# Mutating a nanobody against a secreted protein

The target is a secreted protein, possibly just one domain of it.

Target sequence: MPLLVPPAPAPALLSVLAALSSPTAVLEARTPALRTAEGPLDAEHPLPVHVFEPASVPGALPQARLTGWRFHIRVGARVAAAGETVATPDGWVFSRFSEGPYLVSTERALRQADALPATYQPHLLSVPGLYMLALWLHAVPRADAATAQPDPADLLIPLAPAPPGIASHRVYRLVELAPVLNVRLAPPPLAGSPA

Starting nanobody, numbered sequentially along the chain: QVQLQESGGGLVQTGGSLRLSCKASGRTGSIDALAWSRQAPGKQREFVASIDWVEDFAYYSGSVKGRFTVSRDNAKETVYLQMNDLKPEDSAVYYCAALVWLAVTPPGRFKIYWGRGTQVTVSS

A model of the two together, with the target as the first chain:
Amino acid sequence: MPLLVPPAPAPALLSVLAALSSPTAVLEARTPALRTAEGPLDAEHPLPVHVFEPASVPGALPQARLTGWRFHIRVGARVAAAGETVATPDGWVFSRFSEGPYLVSTERALRQADALPATYQPHLLSVPGLYMLALWLHAVPRADAATAQPDPADLLIPLAPAPPGIASHRVYRLVELAPVLNVRLAPPPLAGSPA
Amino acid sequence: QVQLQESGGGLVQTGGSLRLSCKASGRTGSIDALAWSRQAPGKQREFVASIDWVEDFAYYSGSVKGRFTVSRDNAKETVYLQMNDLKPEDSAVYYCAALVWLAVTPPGRFKIYWGRGTQVTVSS
Repeated sequence: MPLLVPPAPAPALLSVLAALSSPTAVLEARTPALRTAEGPLDAEHPLPVHVFEPASVPGALPQARLTGWRFHIRVGARVAAAGETVATPDGWVFSRFSEGPYLVSTERALRQADALPATYQPHLLSVPGLYMLALWLHAVPRADAATAQPDPADLLIPLAPAPPGIASHRVYRLVELAPVLNVRLAPPPLAGSPA
Repeated sequence: QVQLQESGGGLVQTGGSLRLSCKASGRTGSIDALAWSRQAPGKQREFVASIDWVEDFAYYSGSVKGRFTVSRDNAKETVYLQMNDLKPEDSAVYYCAALVWLAVTPPGRFKIYWGRGTQVTVSS
């Protein structure tokens, strides 16, 4: 079933387009494919980026905090880089261009999601404490992406590279993977003390 | 397709005010947002302000926040940019842009329709 791509805020999109028009920003990017690209550069496929926030109560769903929007930068028929924007108190601003294994892994995960029997809204879910990024498939495909929160029917596809013990490109139910993430993010328990 | 016509540009002294208008015509029912961008000679086009077509939510660049206000009149299919406390660095050609999301399916492409621009010159 096709994914439903959420529209990005205009300032996020326009800030990426302005950066693409800046020779300094493109030449200083750490993205060789972007620096050597010939032909028009286009932004497409907005992906809202969230930080994973573990549940404070056992058994509760985690929360997601919207921190940015990522765009794929296309040259002709291929995606050459990502353009990343971040939330600030004054709105959305361009942060950087990027490429690397997460770009290829994201494209693969999006193809996996397209083959699923249900329709999802794609998001990116960052777990910084584990150096992990996942494609978050939100089961409310017409949700407002800015206020979207984990739902019991949601799926996660960890992107490569993934932490040890978490399989990249495996389709997990969010409710099954989130407790694993919670445990790994928790501080070690106090030894022998019930309090 | 969408066509945009800007008006209201001109010469103004530092500290002065101008109000720009952008009238949309054509397939305006497909517009998701209207934005103002500006371009000074030798510089890149930069975002100034935008407003969602339906939700009335507005965004501003840091350089104009508190001085500029964007508003819309959907009955007239017009967006306004009120520019107060103008500075010489605000001098530019101001462009209106209409953002249209063409598809909600991958790859999630969009189209931007640009106006022809209106010159704003702020003298010291």

All structures and binding outcomes here are computed predictions, not measurements.

1. T105V/F110L changes two CDR3 residues of the starting nanobody, the initial baseline. Thr105 rests against target Pro2, and Phe110 against target Leu13 and Ala43. One would expect this mutant to bind much more weakly than the baseline. It yields no reliable model of the complex. Leucine may fill the ring's space poorly, but the two mutations cannot be separated.

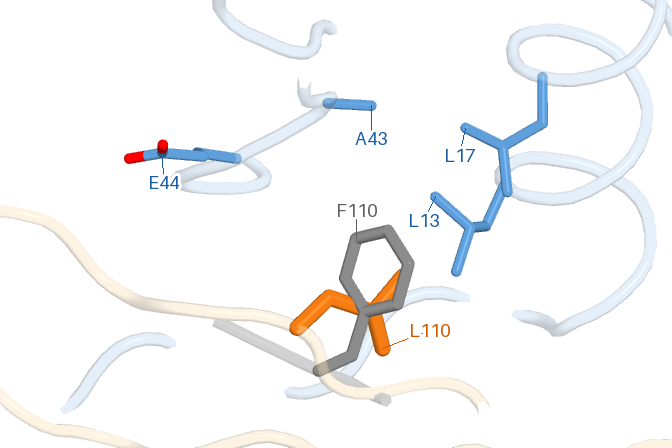
F110L near target Leu13, Leu17, Ala43 and Glu44, with the old side chain gray, the new one orange and target residues blue. Only one of the repeated predictions is pictured each time, with dashes for its possible hydrogen bonds; the text follows the consensus of the predictions, so the two can differ.

2. P107G replaces a CDR3 proline that lies against target Glu44 and shares a backbone hydrogen bond with target His45. The predicted binding outlook is negative. Glycine keeps that bond, but binder Val104 loses target Leu4 and Val5, and binder Pro106 loses target Leu3. The rigid proline probably holds this stretch of loop in shape.

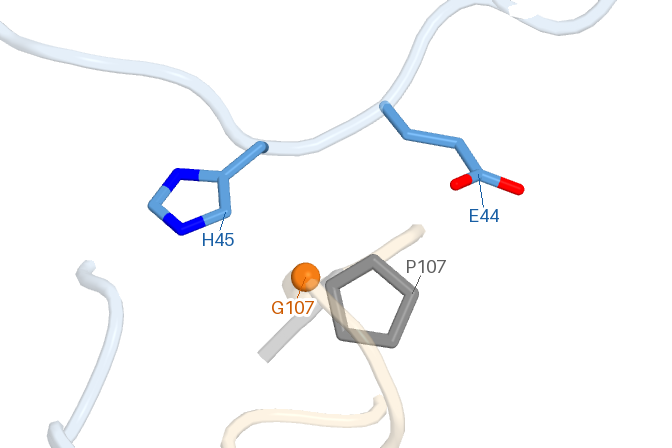
P107G beside target Glu44 and His45.

3. P107S/F110Y alters the same proline, next to target Glu44 and His45, and the ring touching target Leu13 and Ala43. The pair is predicted to compromise affinity. Ser107 touches His45 without the backbone bond, while Tyr110 meets target Pro7, Ala8 and Leu13 and hydrogen-bonds to the Ala8 backbone. Binder Val104 and Pro106 lose the same contacts as before, suggesting another loosened loop.

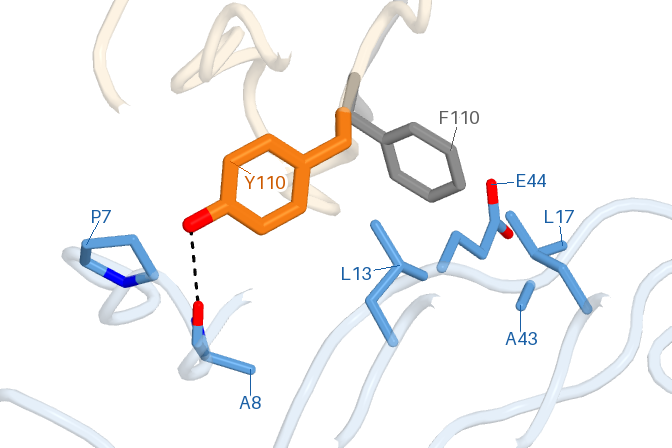
F110Y among target Pro7, Ala8, Leu13, Leu17, Ala43 and Glu44.

4. S50D puts a charge in CDR2, where serine only grazes target Ala10 and Pro11. With it, the modelled association deteriorates sharply. No convincing binding mode emerges, perhaps because a carboxylate would shed water against these nonpolar helix residues without gaining a partner.

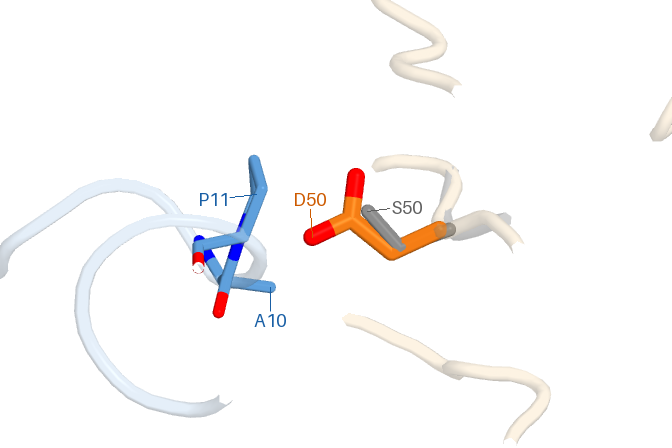
S50D near target Ala10 and Pro11, with the mutant laid onto the baseline pose.

5. W101V/R109K changes a CDR3 tryptophan lying against target Pro7, Ala8 and Pro46, and an arginine close to the like-charged target Arg74. One would expect far weaker binding than the baseline's. The model cannot place this mutant with confidence. Lysine keeps the positive charge, and valine lacks the broad face that suits proline rings; either mutation may contribute.

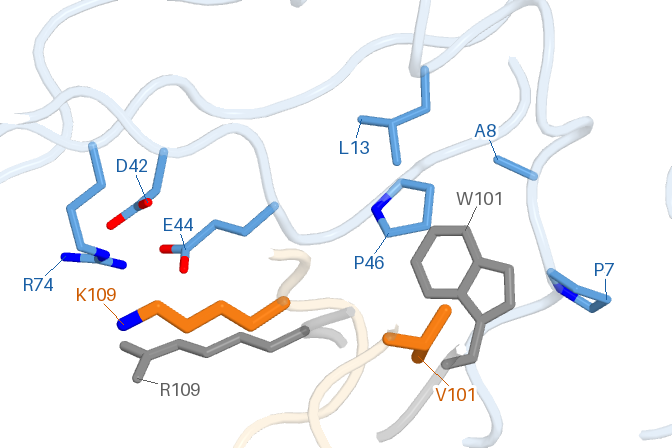
W101V/R109K with target Pro7, Ala8, Leu13, Asp42, Glu44, Pro46 and Arg74.

6. P107S alone replaces the proline beside target Glu44 and His45. Its computed binding outlook is negative. Serine touches His45 but gives up the backbone bond, and binder Val104 and Pro106 again lose contacts with the target's N-terminal segment. Glycine and serine share this pattern, which points to proline's rigidity.

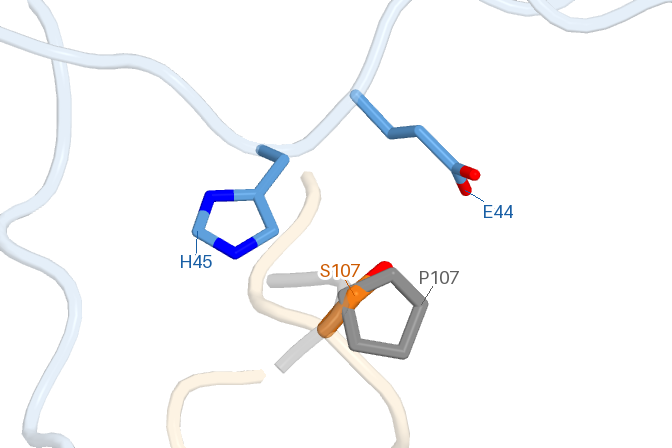
P107S beside target Glu44 and His45.

7. K111R/I112L changes a CDR3 lysine with no lasting target contact and an isoleucine that just brushes target Leu14 and Leu17. The pair boosts predicted affinity and becomes the baseline. In a shifted pose, Arg111 meets target Pro40 and forms a salt bridge with target Asp42, while Leu112 settles against target Leu17 and Ala18. Binder Ala35 and Leu99 reach target Leu14 as binder Phe47 leaves it. Leucine's shape may suit the helix better, though neither mutation can be credited alone.

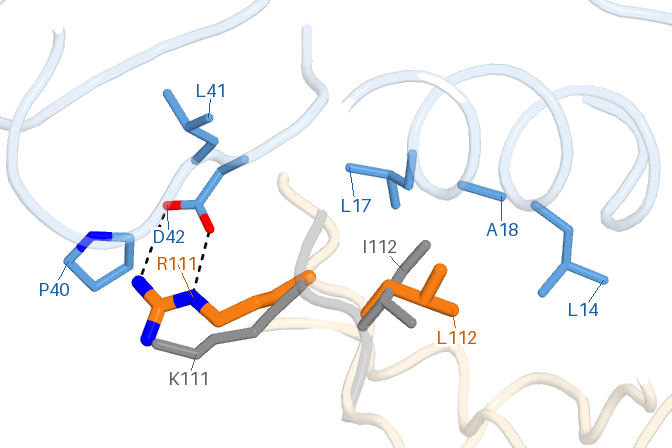
K111R/I112L near target Leu14, Leu17, Ala18, Pro40, Leu41 and Asp42, with the old binder laid onto the new pose.

8. S50L/Y59L alters two CDR2 residues: Ser50 skims target Pro11 and Leu14, and Tyr59 rests on Pro11. With both mutations, the predicted association worsens greatly. Both leucines touch Pro11 and Leu50 also meets Leu14, while binder Leu99 loses Leu14. The contacts do not explain so large a drop.

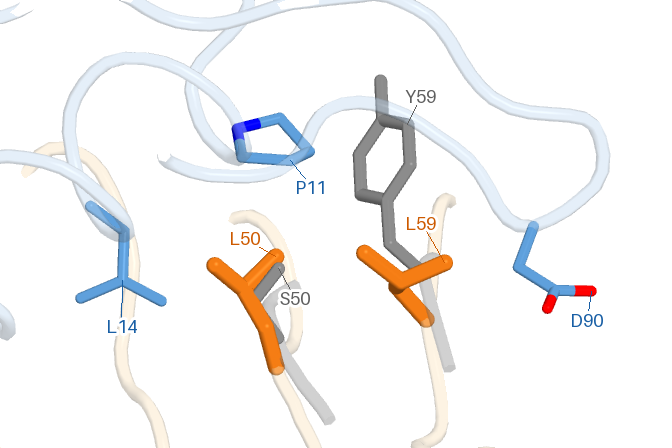
S50L/Y59L near target Pro11, Leu14 and Asp90.

9. R111M replaces the arginine that touches target Pro40 and pairs with target Asp42. One would expect this mutant to bind more tightly than the baseline, which it now replaces. Methionine makes no consistent contact, but the pose shifts again. Binder Phe47 regains target Pro11 and Leu14, and binder Tyr59 regains target Pro9, while binder Gln44 loses hydrogen bonds to target Ser22 and Thr24. The salt bridge appears dispensable, and the gain may come from reseating on the helix.

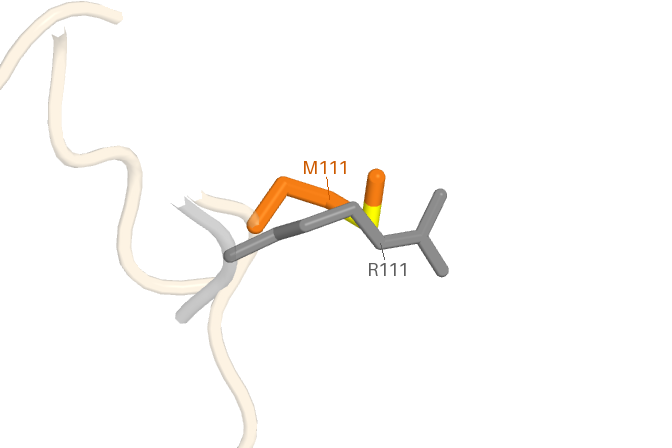
R111M, with the old binder laid onto the new pose and no target residue near enough to draw.

10. L99I/W101M changes CDR3 Leu99, against target Ala10 and Leu13, and Trp101, which spans target Pro7, Ala8, Leu13 and Pro46. The predicted binding outlook is strongly negative. Ile99 extends its contacts to target Leu14 and Leu17, but Met101 finds no stable partner, and binder Tyr59 loses target Trp92. Extra helix contact seemingly cannot replace the large ring, although neither mutation is isolated.

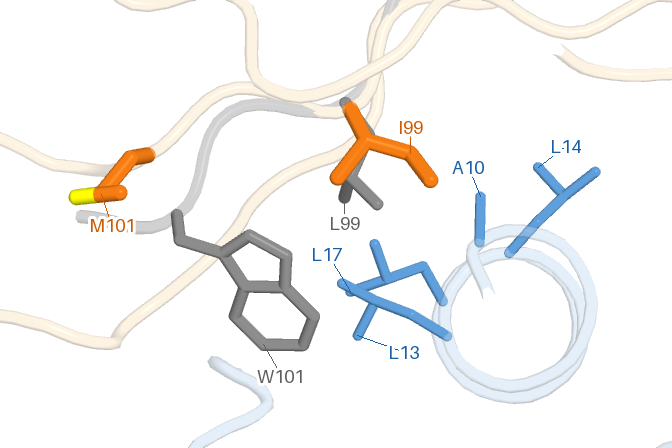
L99I/W101M near target Ala10, Leu13, Leu14 and Leu17, with the old binder laid onto the new pose.

11. F110Y adds a hydroxyl to the ring now seated on target Leu13 and Leu17. The mutation severely compromises computed affinity. Tyrosine hydrogen-bonds to the backbone of target Ala8 and keeps Leu13 but leaves Leu17. Binder Leu99 and Trp101 both lose Leu13, and Trp101 moves toward target Val5 and Pro6. The new bond seems to come at the cost of the hydrophobic cluster.

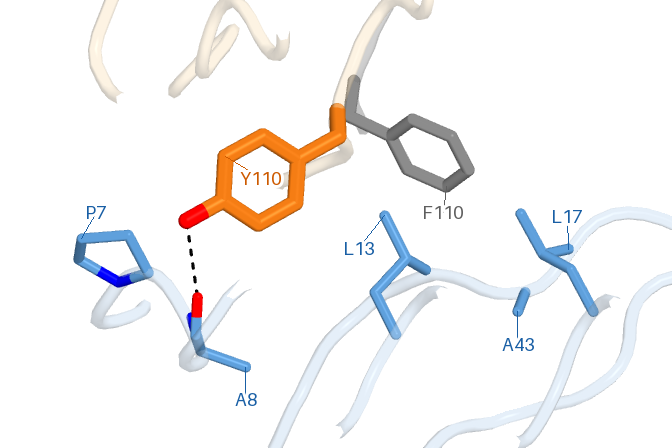
F110Y among target Pro7, Ala8, Leu13, Leu17 and Ala43.

12. P107G is tried on the current baseline, where the proline touches target Val5. With glycine, the modelled association deteriorates. Gly107 makes a backbone hydrogen bond with target His45, but the Val5 contact goes, and binder Trp114 loses target Leu14. Loop flexibility is again a plausible cause.

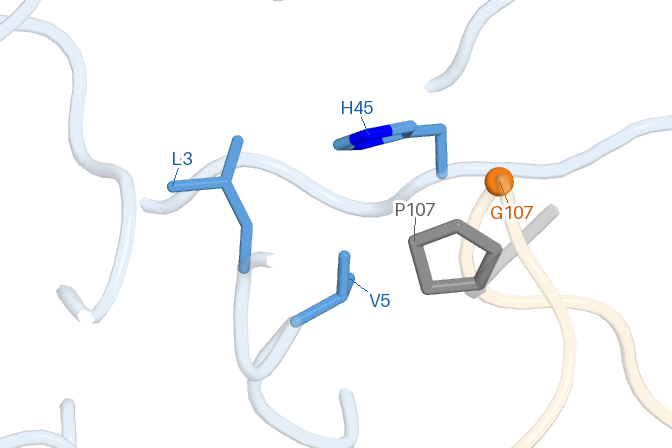
P107G near target Leu3, Val5 and His45.

13. G108N adds a side chain to the CDR3 glycine whose backbone hydrogen-bonds to that of target His45. One would expect the mutant to bind far more weakly. No dependable complex is predicted, possibly because this close backbone approach leaves no room for a side chain.

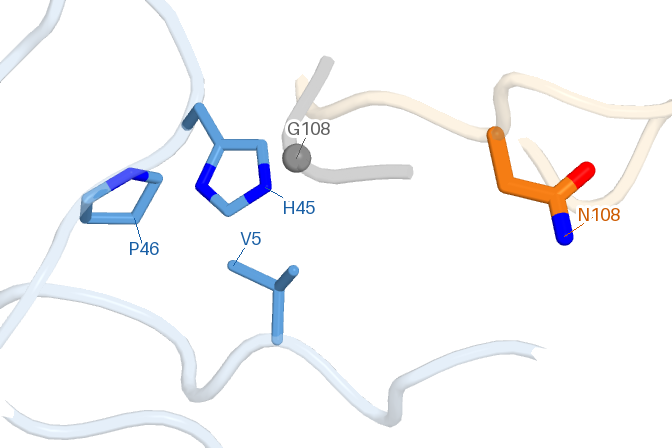
G108N near target Val5, His45 and Pro46, with the mutant laid onto the baseline pose.

14. F110M swaps the ring on target Leu13 and Leu17 for a flexible chain. The computed binding outlook is very poor. The model finds no trustworthy pose. Together with the tyrosine result, this suggests the site needs a flat, rigid and wholly nonpolar group.

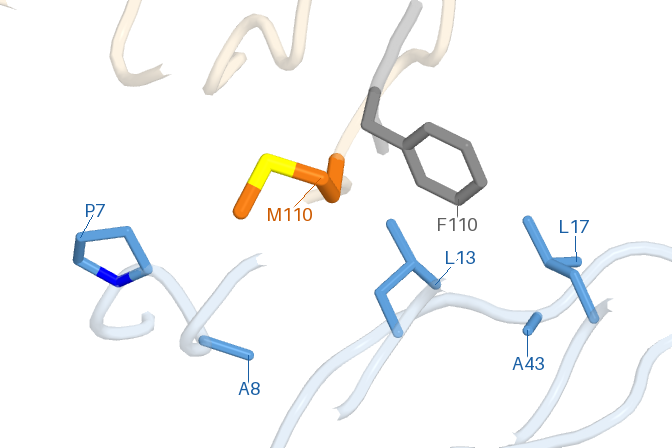
F110M among target Pro7, Ala8, Leu13, Leu17 and Ala43.

15. L99R replaces the leucine against target Ala10 and Leu13. The mutation is predicted to cut affinity drastically. The binder's placement becomes uncertain, probably because a long, charged side chain fits badly in the nonpolar center of the interface.

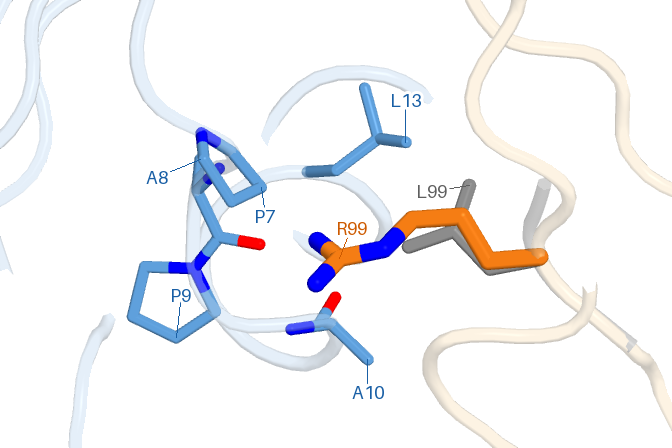
L99R near target Pro7, Ala8, Pro9, Ala10 and Leu13, with the mutant laid onto the baseline pose.

16. Y59F/W101Y changes Tyr59, against target Pro9, Pro11 and Trp92, and Trp101, against target Pro7, Ala8, Leu13 and Pro46. With these mutations, the predicted association falls off steeply. No credible pose results, although both positions stay aromatic. The lost hydroxyl, the smaller ring or both may be responsible.

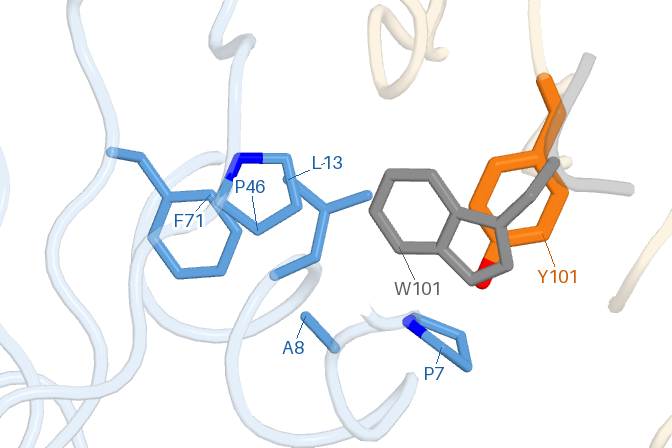
W101Y among target Pro7, Ala8, Leu13, Pro46 and Phe71.

17. Y59Q/L112I replaces the tyrosine on target Pro9, Pro11 and Trp92 and the leucine now on target Leu14. One would expect much weaker binding than the baseline's. Gln59 retains only Pro11, and Ile112 merely brushes target Leu13 and Leu17. Binder Leu99 and Trp101 also lose Leu13. Both mutations thin the nonpolar packing, so either could contribute.

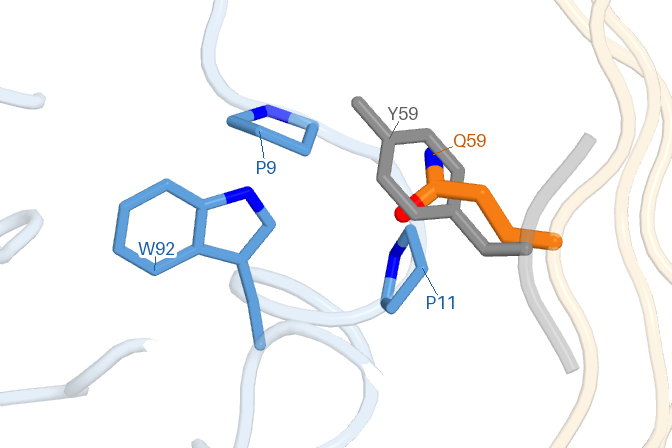
Y59Q near target Pro9, Pro11 and Trp92.

18. E55K reverses the charge of a CDR2 glutamate that has no persistent target contact. Its predicted binding outlook is positive, and the mutation is kept. Lysine forms a salt bridge with Asp144 in a target loop, likely adding attraction at the rim without disturbing the core.

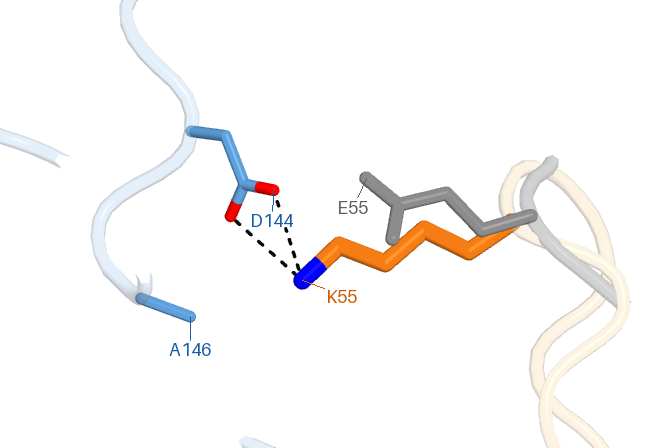
E55K near target Asp144 and Ala146.

The best design carries E55K/K111M/I112L. It is predicted to bind far better than the starting nanobody, with a confidently modelled interface.

Final sequence: QVQLQESGGGLVQTGGSLRLSCKASGRTGSIDALAWSRQAPGKQREFVASIDWVKDFAYYSGSVKGRFTVSRDNAKETVYLQMNDLKPEDSAVYYCAALVWLAVTPPGRFMLYWGRGTQVTVSS

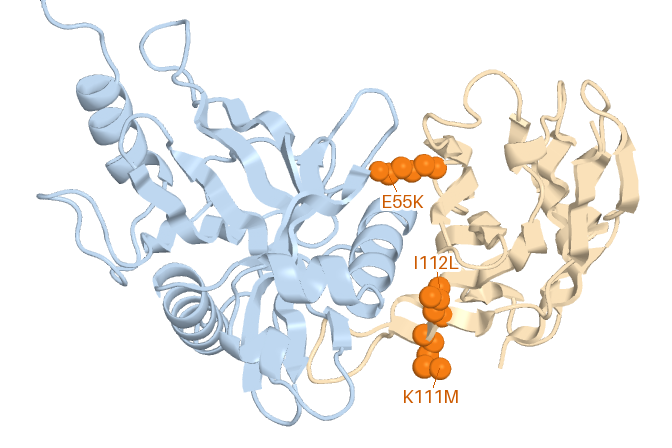
The final complex, with the target pale blue, the binder pale orange and side chains that differ from the start as orange spheres.

Against this target, the predictions favor close nonpolar packing on the helix bearing Ala10, Pro11, Leu13, Leu14 and Leu17. Binder Leu99 and Phe110 converge on Leu13, while Phe47, Leu112 and Trp114 cover Leu14. Large aromatics suit the proline-rich surroundings, with binder Trp101 on target Pro7 and Pro46, and binder Tyr59 on target Pro9, Pro11 and Trp92, though these two were only mutated alongside other positions.

In the binder's CDR3, the predictions prefer a rigid proline at 107, a glycine at 108 for backbone pairing with target His45, and methionine over arginine at 111. At the rim, they favor a positive charge at binder position 55, facing target Asp144. They disfavor aspartate at 50, arginine at 99, a polar or flexible replacement for Phe110, and new polar bonds that come at the expense of packing on the helix.